# Nanobody substitutions against a saccharopine dehydrogenase domain

The target is a saccharopine dehydrogenase NADP-binding domain-containing protein from Vagococcus fluvialis, and the sequence may cover just one domain.

Target sequence: MKNKLLIIGGHGAVGSIILKDLIRKGIPESKIVIAGRNKEKMAAFIKKEKLAIDYLTLDIHQPVDKEVLKDIRMILMCIDQVGTEFVSELINLKIDYVDIYS

Starting nanobody (VHH): EVQLVESGGGVVQPGGSLRLSCVASRISVSTTAMAWYRQTPGNQRDWLATIFRGGDTVYADSVKGRFTVSRDNAKNTVYLQMNSLRPEDTALYYCRDFRYDYWGQGTLVTVSS

Predicted complex (target, then binder):
């Protein structure tokens, strides 16, 4: 069943603040996954912050891989993006979407 | 219904080596991060090492250079190779999956002369 919150850019400046705030407010780490293009930076961030979370390698400018997102209930977009193709794919997958940039 | 079964614990002298195994069922070890933890009586579980789905690994400073996490996708198994063991490594060792947050039952490692 879909039960994960995916934070795209969760290791970045804005995303990390939001991630830590969600954890401080009681969202279990087991419900959180971060995503981005640089797996080494994500792994290093997770180690530095001593987080019990996973990451996904994801490029929002590429077609959506349904298998990658199959457990995701909601996406928080914490990177600035252009275009609507990614969001259109999420509607088809019935994934809730929140963009904190405009 | 995810099951993680640790094995390979035992009694070993300081400076010795052990290899722990974590066999998973009803989850593929290649589709999620897997981690090793250890616990001594009266203490919280301490994180030791993570292997991510892409193969990257990270280690706690206390074990870096002595412990190596790896996995064998064909056997659906995650390993912890422990070298240069010290008495303070004595603990119950657990594996954990990050997708469903299951834990194994643990395998006991005792490092004693």
């Amino acid at each position: 069943m879909k039960n994960k919150l995916l934070i795209i850019g969760g290791h970045g400046a804005v995303g990390s603040i939001i991630l830590k705030d969600l954890i401080r407010k009681g969202i279990p780490e087991s419900k959180i996954v971060i995503a981005g293009r640089n797996k080494e930076k994500m792994a290093a961030f997770i180690k530095k912050e001593k987080l019990a979370i996973d990451y996904l390698t994801l490029d929002i400018h590429q077609p959506v891989d349904k298998e990658v997102l199959k457990d995701i209930r909601m996406i928080l977009m914490c990177i600035d993006q252009v275009g609507t193709e990614f969001v259109s794919e999420l509607i088809n997958l019935k994934i809730d979407y929140v963009d904190i940039y405009s | 219904e995810v099951q993680l079964v640790e094995s390979g614990g035992g009694v070993v002298q300081p400076g010795g080596s052990l290899r722990l195994s974590c066999v998973a069922s009803r989850i593929s070890v290649s589709t999620t991060a897997m981690a090793w933890y250890r616990q001594t009586p009266g203490n919280q579980r301490d994180w030791l090492a993570t292997i991510f789905r892409g193969g990257d690994t990270v280690y706690a400073d206390s074990v870096k250079g002595r412990f190596t996490v790896s996995r064998d996708n064909a056997k659906n198994t995650v390993y912890l190779q422990m070298n240069s063991l010290r008495p303070e490594d004595t603990a119950l060792y657990y594996c954990r999956d990050f997708r469903y947050d299951y834990w194994g039952q643990g395998t006991l490692v005792t490092v004693s002369s």

The target site combines helical residues (Ser30, Lys39, Ala43, Ile46, Lys47), strand residues (Lys4, Val33, Tyr55, Leu56) and a loop from Leu51 to Asp54. Numbering is sequential along each chain and follows no antibody scheme.

All structures and binding changes here come from computational prediction, not measurement. Each variant is built on and compared with the reference, the best design so far.

## The CDR2 turn and CDR3

The first variant is G54A. The binder's Gly54, in CDR2, only grazes the target's Lys39 and Tyr55. In a word, the prediction is better, and G54A enters the reference. Alanine touches the same residues just as lightly, but the binder's Asp56 now rests against Tyr55. The added methyl may restrict the turn and help position that neighbour.

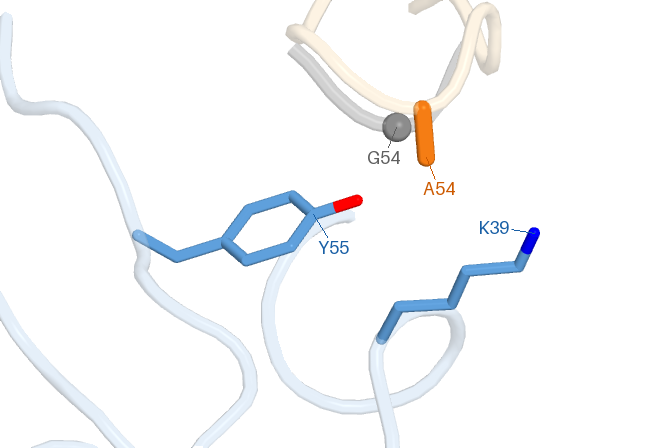
G54A beside target Lys39 and Tyr55, with the old side chain gray, the new one orange and target residues blue. Here and below, any dashes link polar atoms that lie close in one sampled model; the text follows the consensus of the predictions, so the two can differ.

R96K changes a CDR3 arginine that brushes the target's Ser30 and Ala52. After this substitution, the binder shows a predicted loss in affinity relative to the reference. Lysine keeps the positive charge and the faint contact with Ala52, but not the one with Ser30. So small a difference hardly explains the result, though charge alone seems insufficient here.

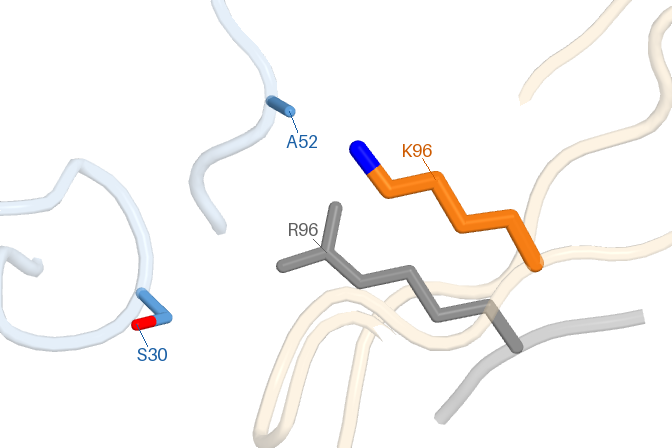
R96K with target Ser30 and Ala52.

Y100T replaces a CDR3 tyrosine with no persistent target contact. The computed affinity declines from the reference. Threonine makes no steady contact either. The binder's Ala54 settles against target Tyr55, while its Phe98 loses a backbone hydrogen bond to target Lys4 and its packing against target Asp54. The tyrosine ring may support the shape of CDR3.

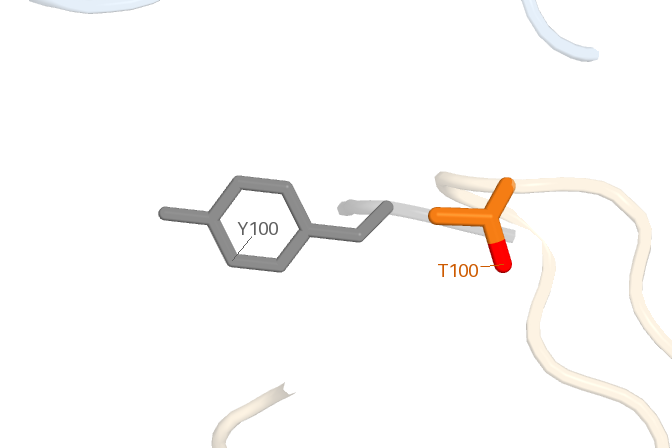
Y100T, with no target residue near enough to draw.

## CDR2 along the helix and strand, and the end of CDR3

D56S alters the binder's Asp56, which hydrogen-bonds to target Tyr55 and lies against it. It would seem that this leaves predicted affinity much lower. Serine retains a hydrogen bond but loses the packing, and the binder's Phe98 slips off target Asp54. Aspartate's extra reach, or its charge near target Lys39, probably supplies something a hydroxyl cannot.

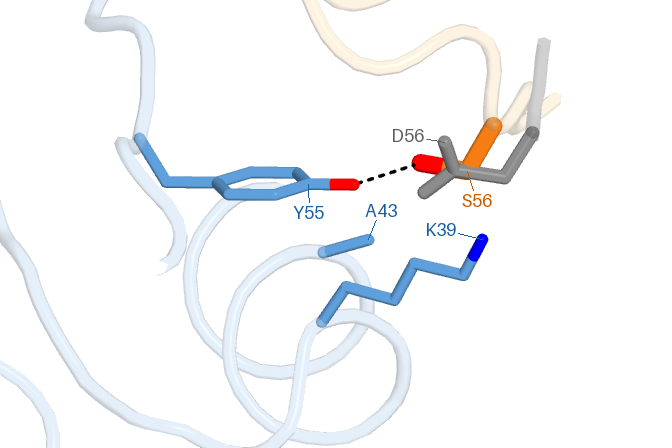
D56S with target Lys39, Ala43 and Tyr55.

F52I changes the CDR2 phenylalanine nestled against the target's Ala43, Ile46 and Tyr55. The predicted outcome sums up as far worse. The variant cannot be placed reliably on the target, so its contacts are unknown. Isoleucine is hydrophobic too, but its shorter, branched shape probably cannot bridge helix and strand as a flat ring does.

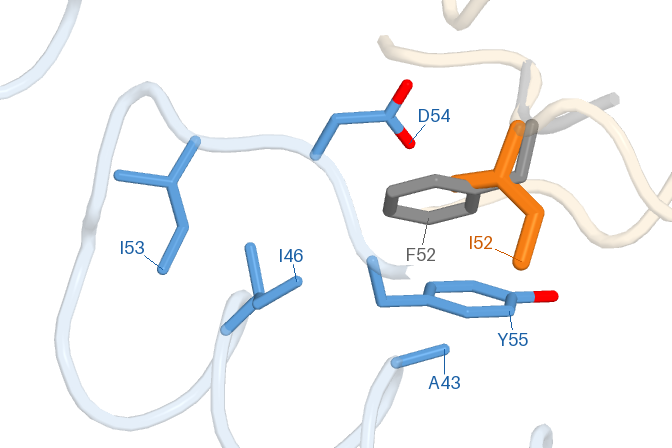
F52I overlaid on the reference pose, with target Ala43, Ile46, Ile53, Asp54 and Tyr55.

D101R reverses the charge of a CDR3 aspartate that sits against target Ser30. With this change, the binder shows a large predicted loss in affinity, and no dependable binding pose emerges. A long, positive side chain may be unwelcome near target Lys4, or may disturb CDR3 itself.

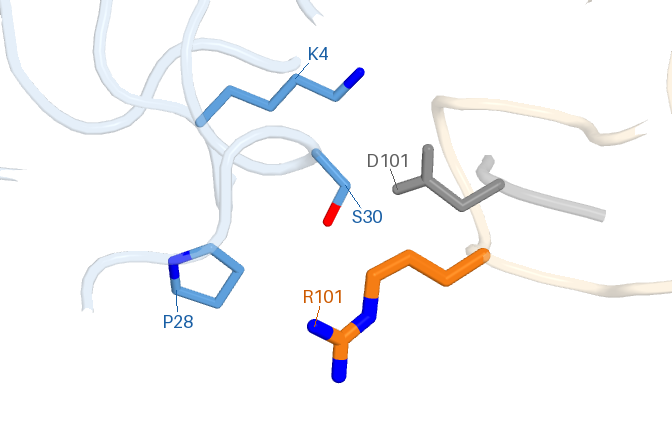
D101R with target Lys4, Pro28 and Ser30.

V58Q replaces the CDR2 valine lying against Ala43 and Lys47 on the target helix. Computed affinity falls steeply from the reference. Glutamine keeps both contacts and adds a hydrogen bond to the Ala43 backbone, while the binder's Phe98 loses its packing against target Asp54. The new bond may not repay the cost of confining a flexible, polar side chain where compact valine fits.

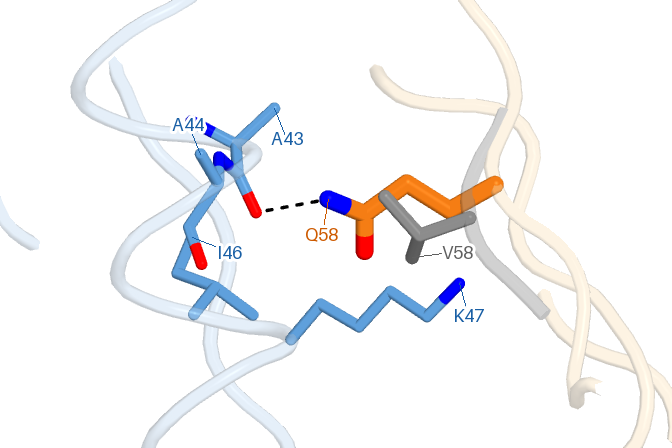
V58Q with target Ala43, Ala44, Ile46 and Lys47.

F52K returns to the binder's ring against target Ala43, Ile46 and Tyr55. This appears to leave predicted affinity far lower, with no trustworthy placement of the binder. Lysine would bring a charge into a largely nonpolar patch. Taken with the isoleucine result, this suggests that the position needs both hydrophobicity and the breadth of a ring.

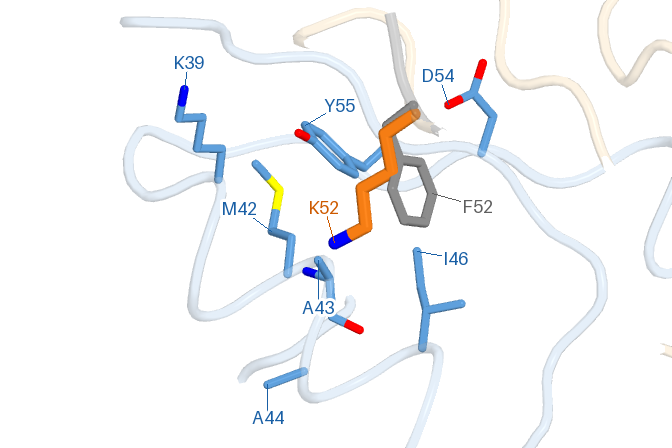
F52K overlaid on the reference pose, with target residues including Ala43, Ile46 and Tyr55.

## Around the target's Ala52 to Asp54 loop

R53F changes the CDR2 arginine that forms a salt bridge with target Asp54. In brief, the prediction is much worse. Phe53 makes a backbone hydrogen bond to Asp54, but the salt bridge is gone, as is the packing of the binder's Phe98 against that aspartate. The likely cost is leaving an interface carboxylate without its positive partner.

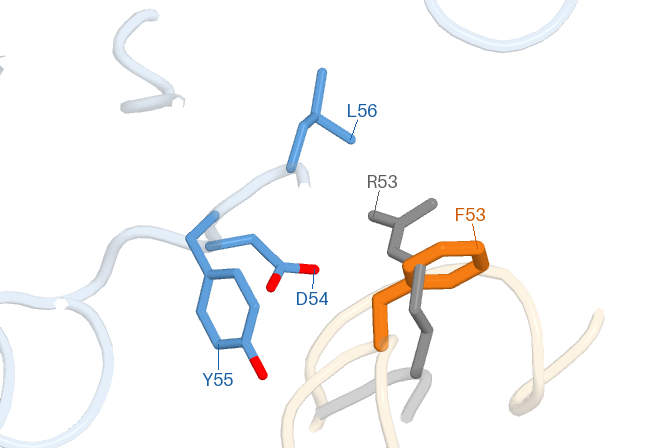
R53F with target Asp54, Tyr55 and Leu56.

F98Y adds a hydroxyl to the CDR3 ring that covers target Ala52, Ile53 and Asp54, at a position whose backbone hydrogen-bonds to target Lys4. After F98Y, the binder shows a predicted gain in affinity, and the reference becomes G54A+F98Y.

Tyr98 stays against Ala52 and Ile53 but gives up the Asp54 and Lys4 contacts. Meanwhile CDR2 gains packing: Phe52 against target Asp54, Arg53 against target Leu56, and Ala54 against target Tyr55. The hydroxyl has no evident partner, so the benefit may come from a small shift that seats CDR2 more closely. The contacts Phe98 lost in earlier variants therefore need not be what caused their declines.

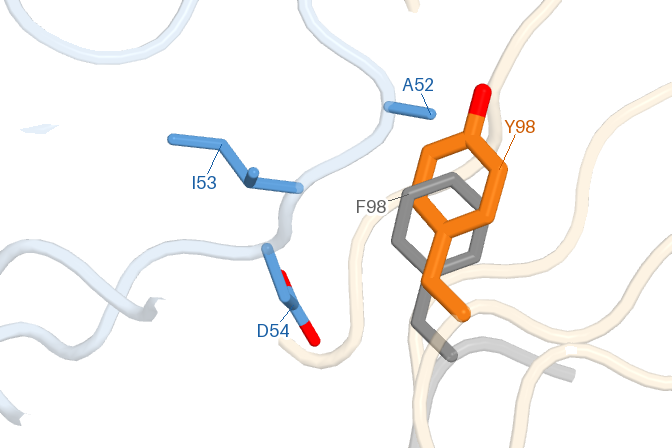
F98Y with target Ala52, Ile53 and Asp54.

A33P alters the CDR1 alanine that touches target Asp54 and hydrogen-bonds to it through the backbone. The computed affinity drops sharply from the reference, and the binder's position becomes uncertain. Proline has no backbone NH to donate and constrains the chain, either of which could disrupt the pairing with Asp54.

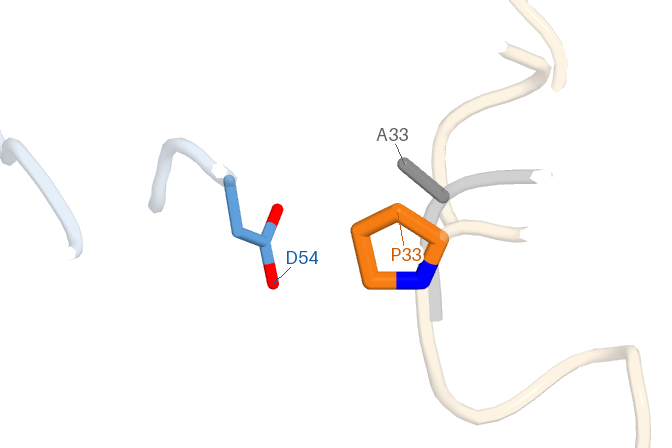
A33P with target Asp54.

R96Q removes the charge from the binder's Arg96, which now only skims target Ala52. It would seem to leave predicted affinity much lower, and no reliable pose is found. That faint contact cannot account for the loss. Since lysine also falls short, though less severely, arginine's charge and shape may both help organize the binder's loops.

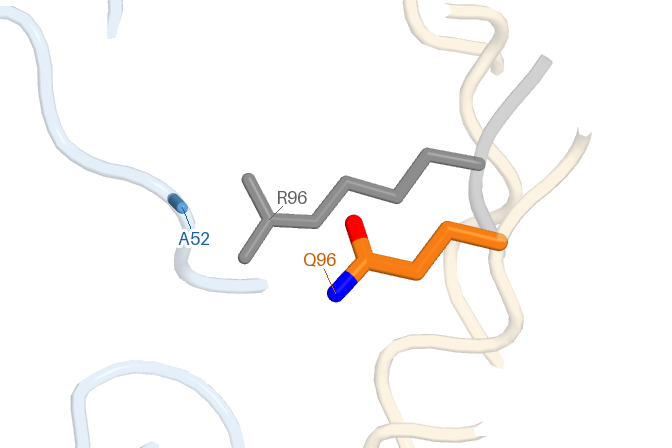
R96Q with target Ala52.

## The helix edge and the CDR2 and CDR3 contacts

Y59F removes the hydroxyl from a CDR2 tyrosine whose backbone hydrogen-bonds to target Lys47. In a word, the prediction is neutral, and the reference keeps tyrosine. Phe59 makes the same backbone bond, which presumably explains why the hydroxyl matters little.

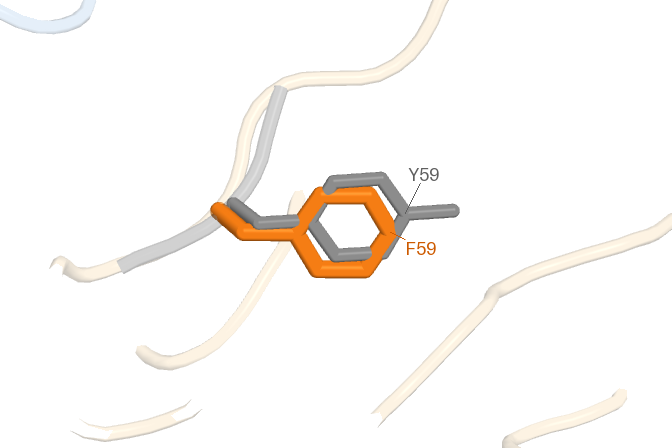
Y59F, with no target residue drawn nearby.

R99T replaces a CDR3 arginine that forms a salt bridge with target Asp71, lies near the like-charged target Lys70, and hydrogen-bonds through its backbone to target Lys4. The binder shows about the same predicted affinity afterward, so the reference stands. Threonine keeps the backbone bond and sheds both charge interactions, while the binder's Phe52 loses contact with target Asp54. The attraction and repulsion may have roughly cancelled.

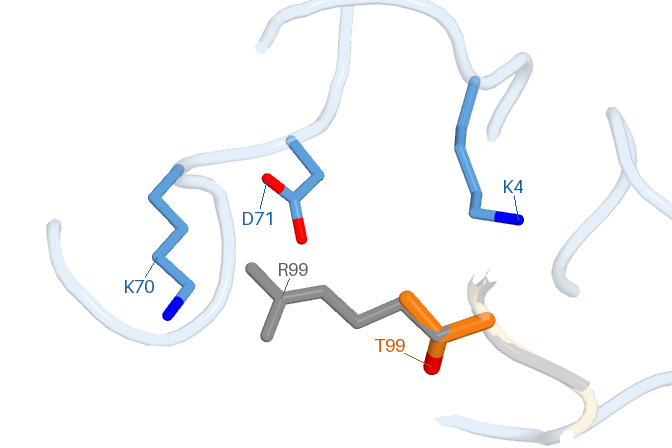
R99T with target Lys4, Lys70 and Asp71.

D56Y puts an aromatic ring in place of the binder's aspartate that touches and hydrogen-bonds to target Tyr55. Computed affinity declines steeply, and the complex has no dependable arrangement. Tyrosine may crowd the neighbouring target helix. Both it and serine also remove the negative charge, so size and charge cannot be separated as causes.

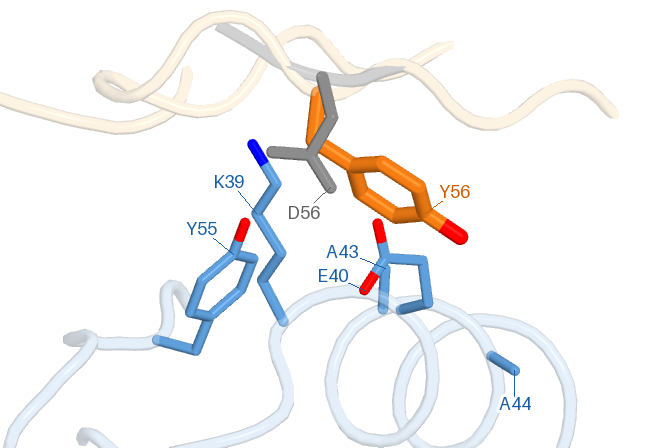
D56Y overlaid on the reference pose, with target Lys39, Glu40, Ala43, Ala44 and Tyr55.

Y98W enlarges the CDR3 ring resting on target Ala52 and Ile53. This appears to leave predicted affinity far lower, with the binder no longer placed convincingly. The space accommodates phenylalanine and tyrosine, but tryptophan's fused rings are probably too wide.

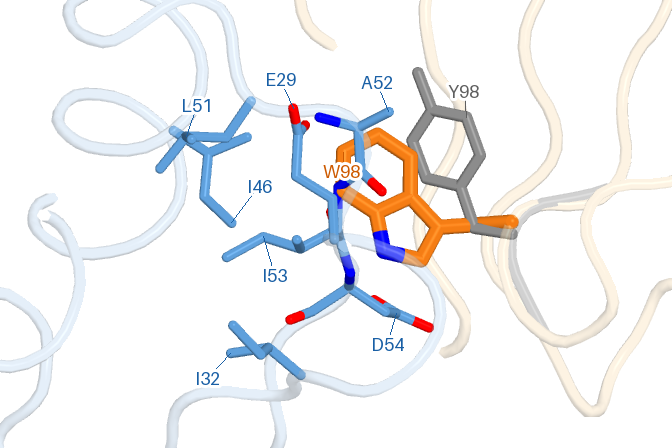
Y98W overlaid on the reference pose, with target residues including Leu51, Ala52, Ile53 and Asp54.

R99S revisits the binder's arginine near target Lys4, Lys70 and Asp71. Predicted affinity comes out better, and R99S joins the reference. Like threonine, serine keeps the backbone bond to Lys4 and drops both charge interactions. Here, however, the binder's Phe52 stays against target Asp54 and its Arg53 gains packing there, while its Asp101 leaves target Ser30. Removing the charge cannot be the whole reason, since threonine does that too. The smaller, unbranched serine may let the loops settle more favourably.

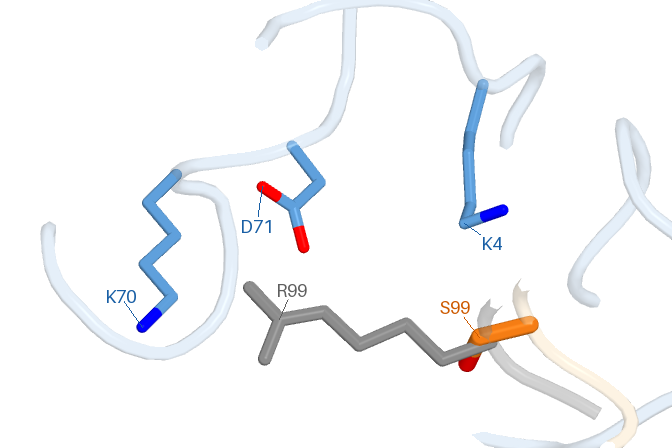
R99S with target Lys4, Lys70 and Asp71.

## The resulting interface

The best design overall is G54A+F98Y+R99S. It is predicted to bind far better than the starting nanobody, and its interface is modelled with confidence.

Final sequence: EVQLVESGGGVVQPGGSLRLSCVASRISVSTTAMAWYRQTPGNQRDWLATIFRAGDTVYADSVKGRFTVSRDNAKNTVYLQMNSLRPEDTALYYCRDYSYDYWGQGTLVTVSS

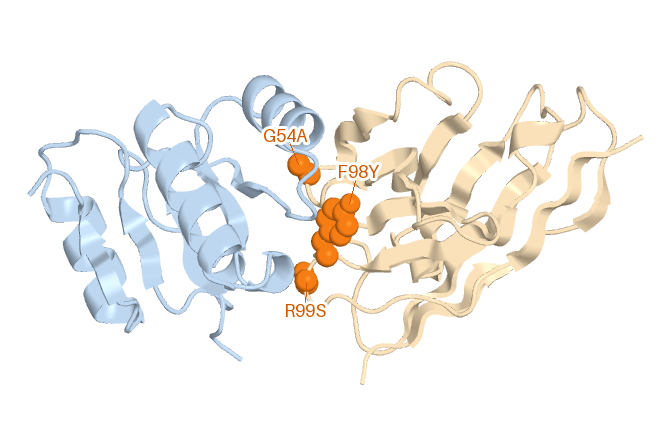
The whole final complex, with the target pale blue, the binder pale orange and side chains that differ from the start as orange spheres.

The predictions favor a binder centred on the target's Asp54 and Tyr55. Target Asp54 takes a backbone hydrogen bond from the binder's Ala33 and a salt bridge from its Arg53. Target Tyr55 is met by the binder's Phe52, Ala54 and Asp56, with the Phe52 ring also reaching target Ala43 and Ile46. Along the helix, compact, nonpolar Val58 is preferred to glutamine. Target Lys47 engages the binder's Trp47, Asp61 and the backbone of position 59, where tyrosine and phenylalanine serve about equally.

In CDR3, the predictions favor a single aromatic ring at 98, preferably tyrosine, over target Ala52 and Ile53, and a small serine at 99 whose backbone bonds to target Lys4. The binder's Arg96, Tyr100 and Asp101 are best retained despite little direct contact. They argue against proline at binder position 33, losing the ring at 52 or the positive charge at 53, replacing Asp56 with serine or tyrosine, tryptophan at 98, and arginine at 101.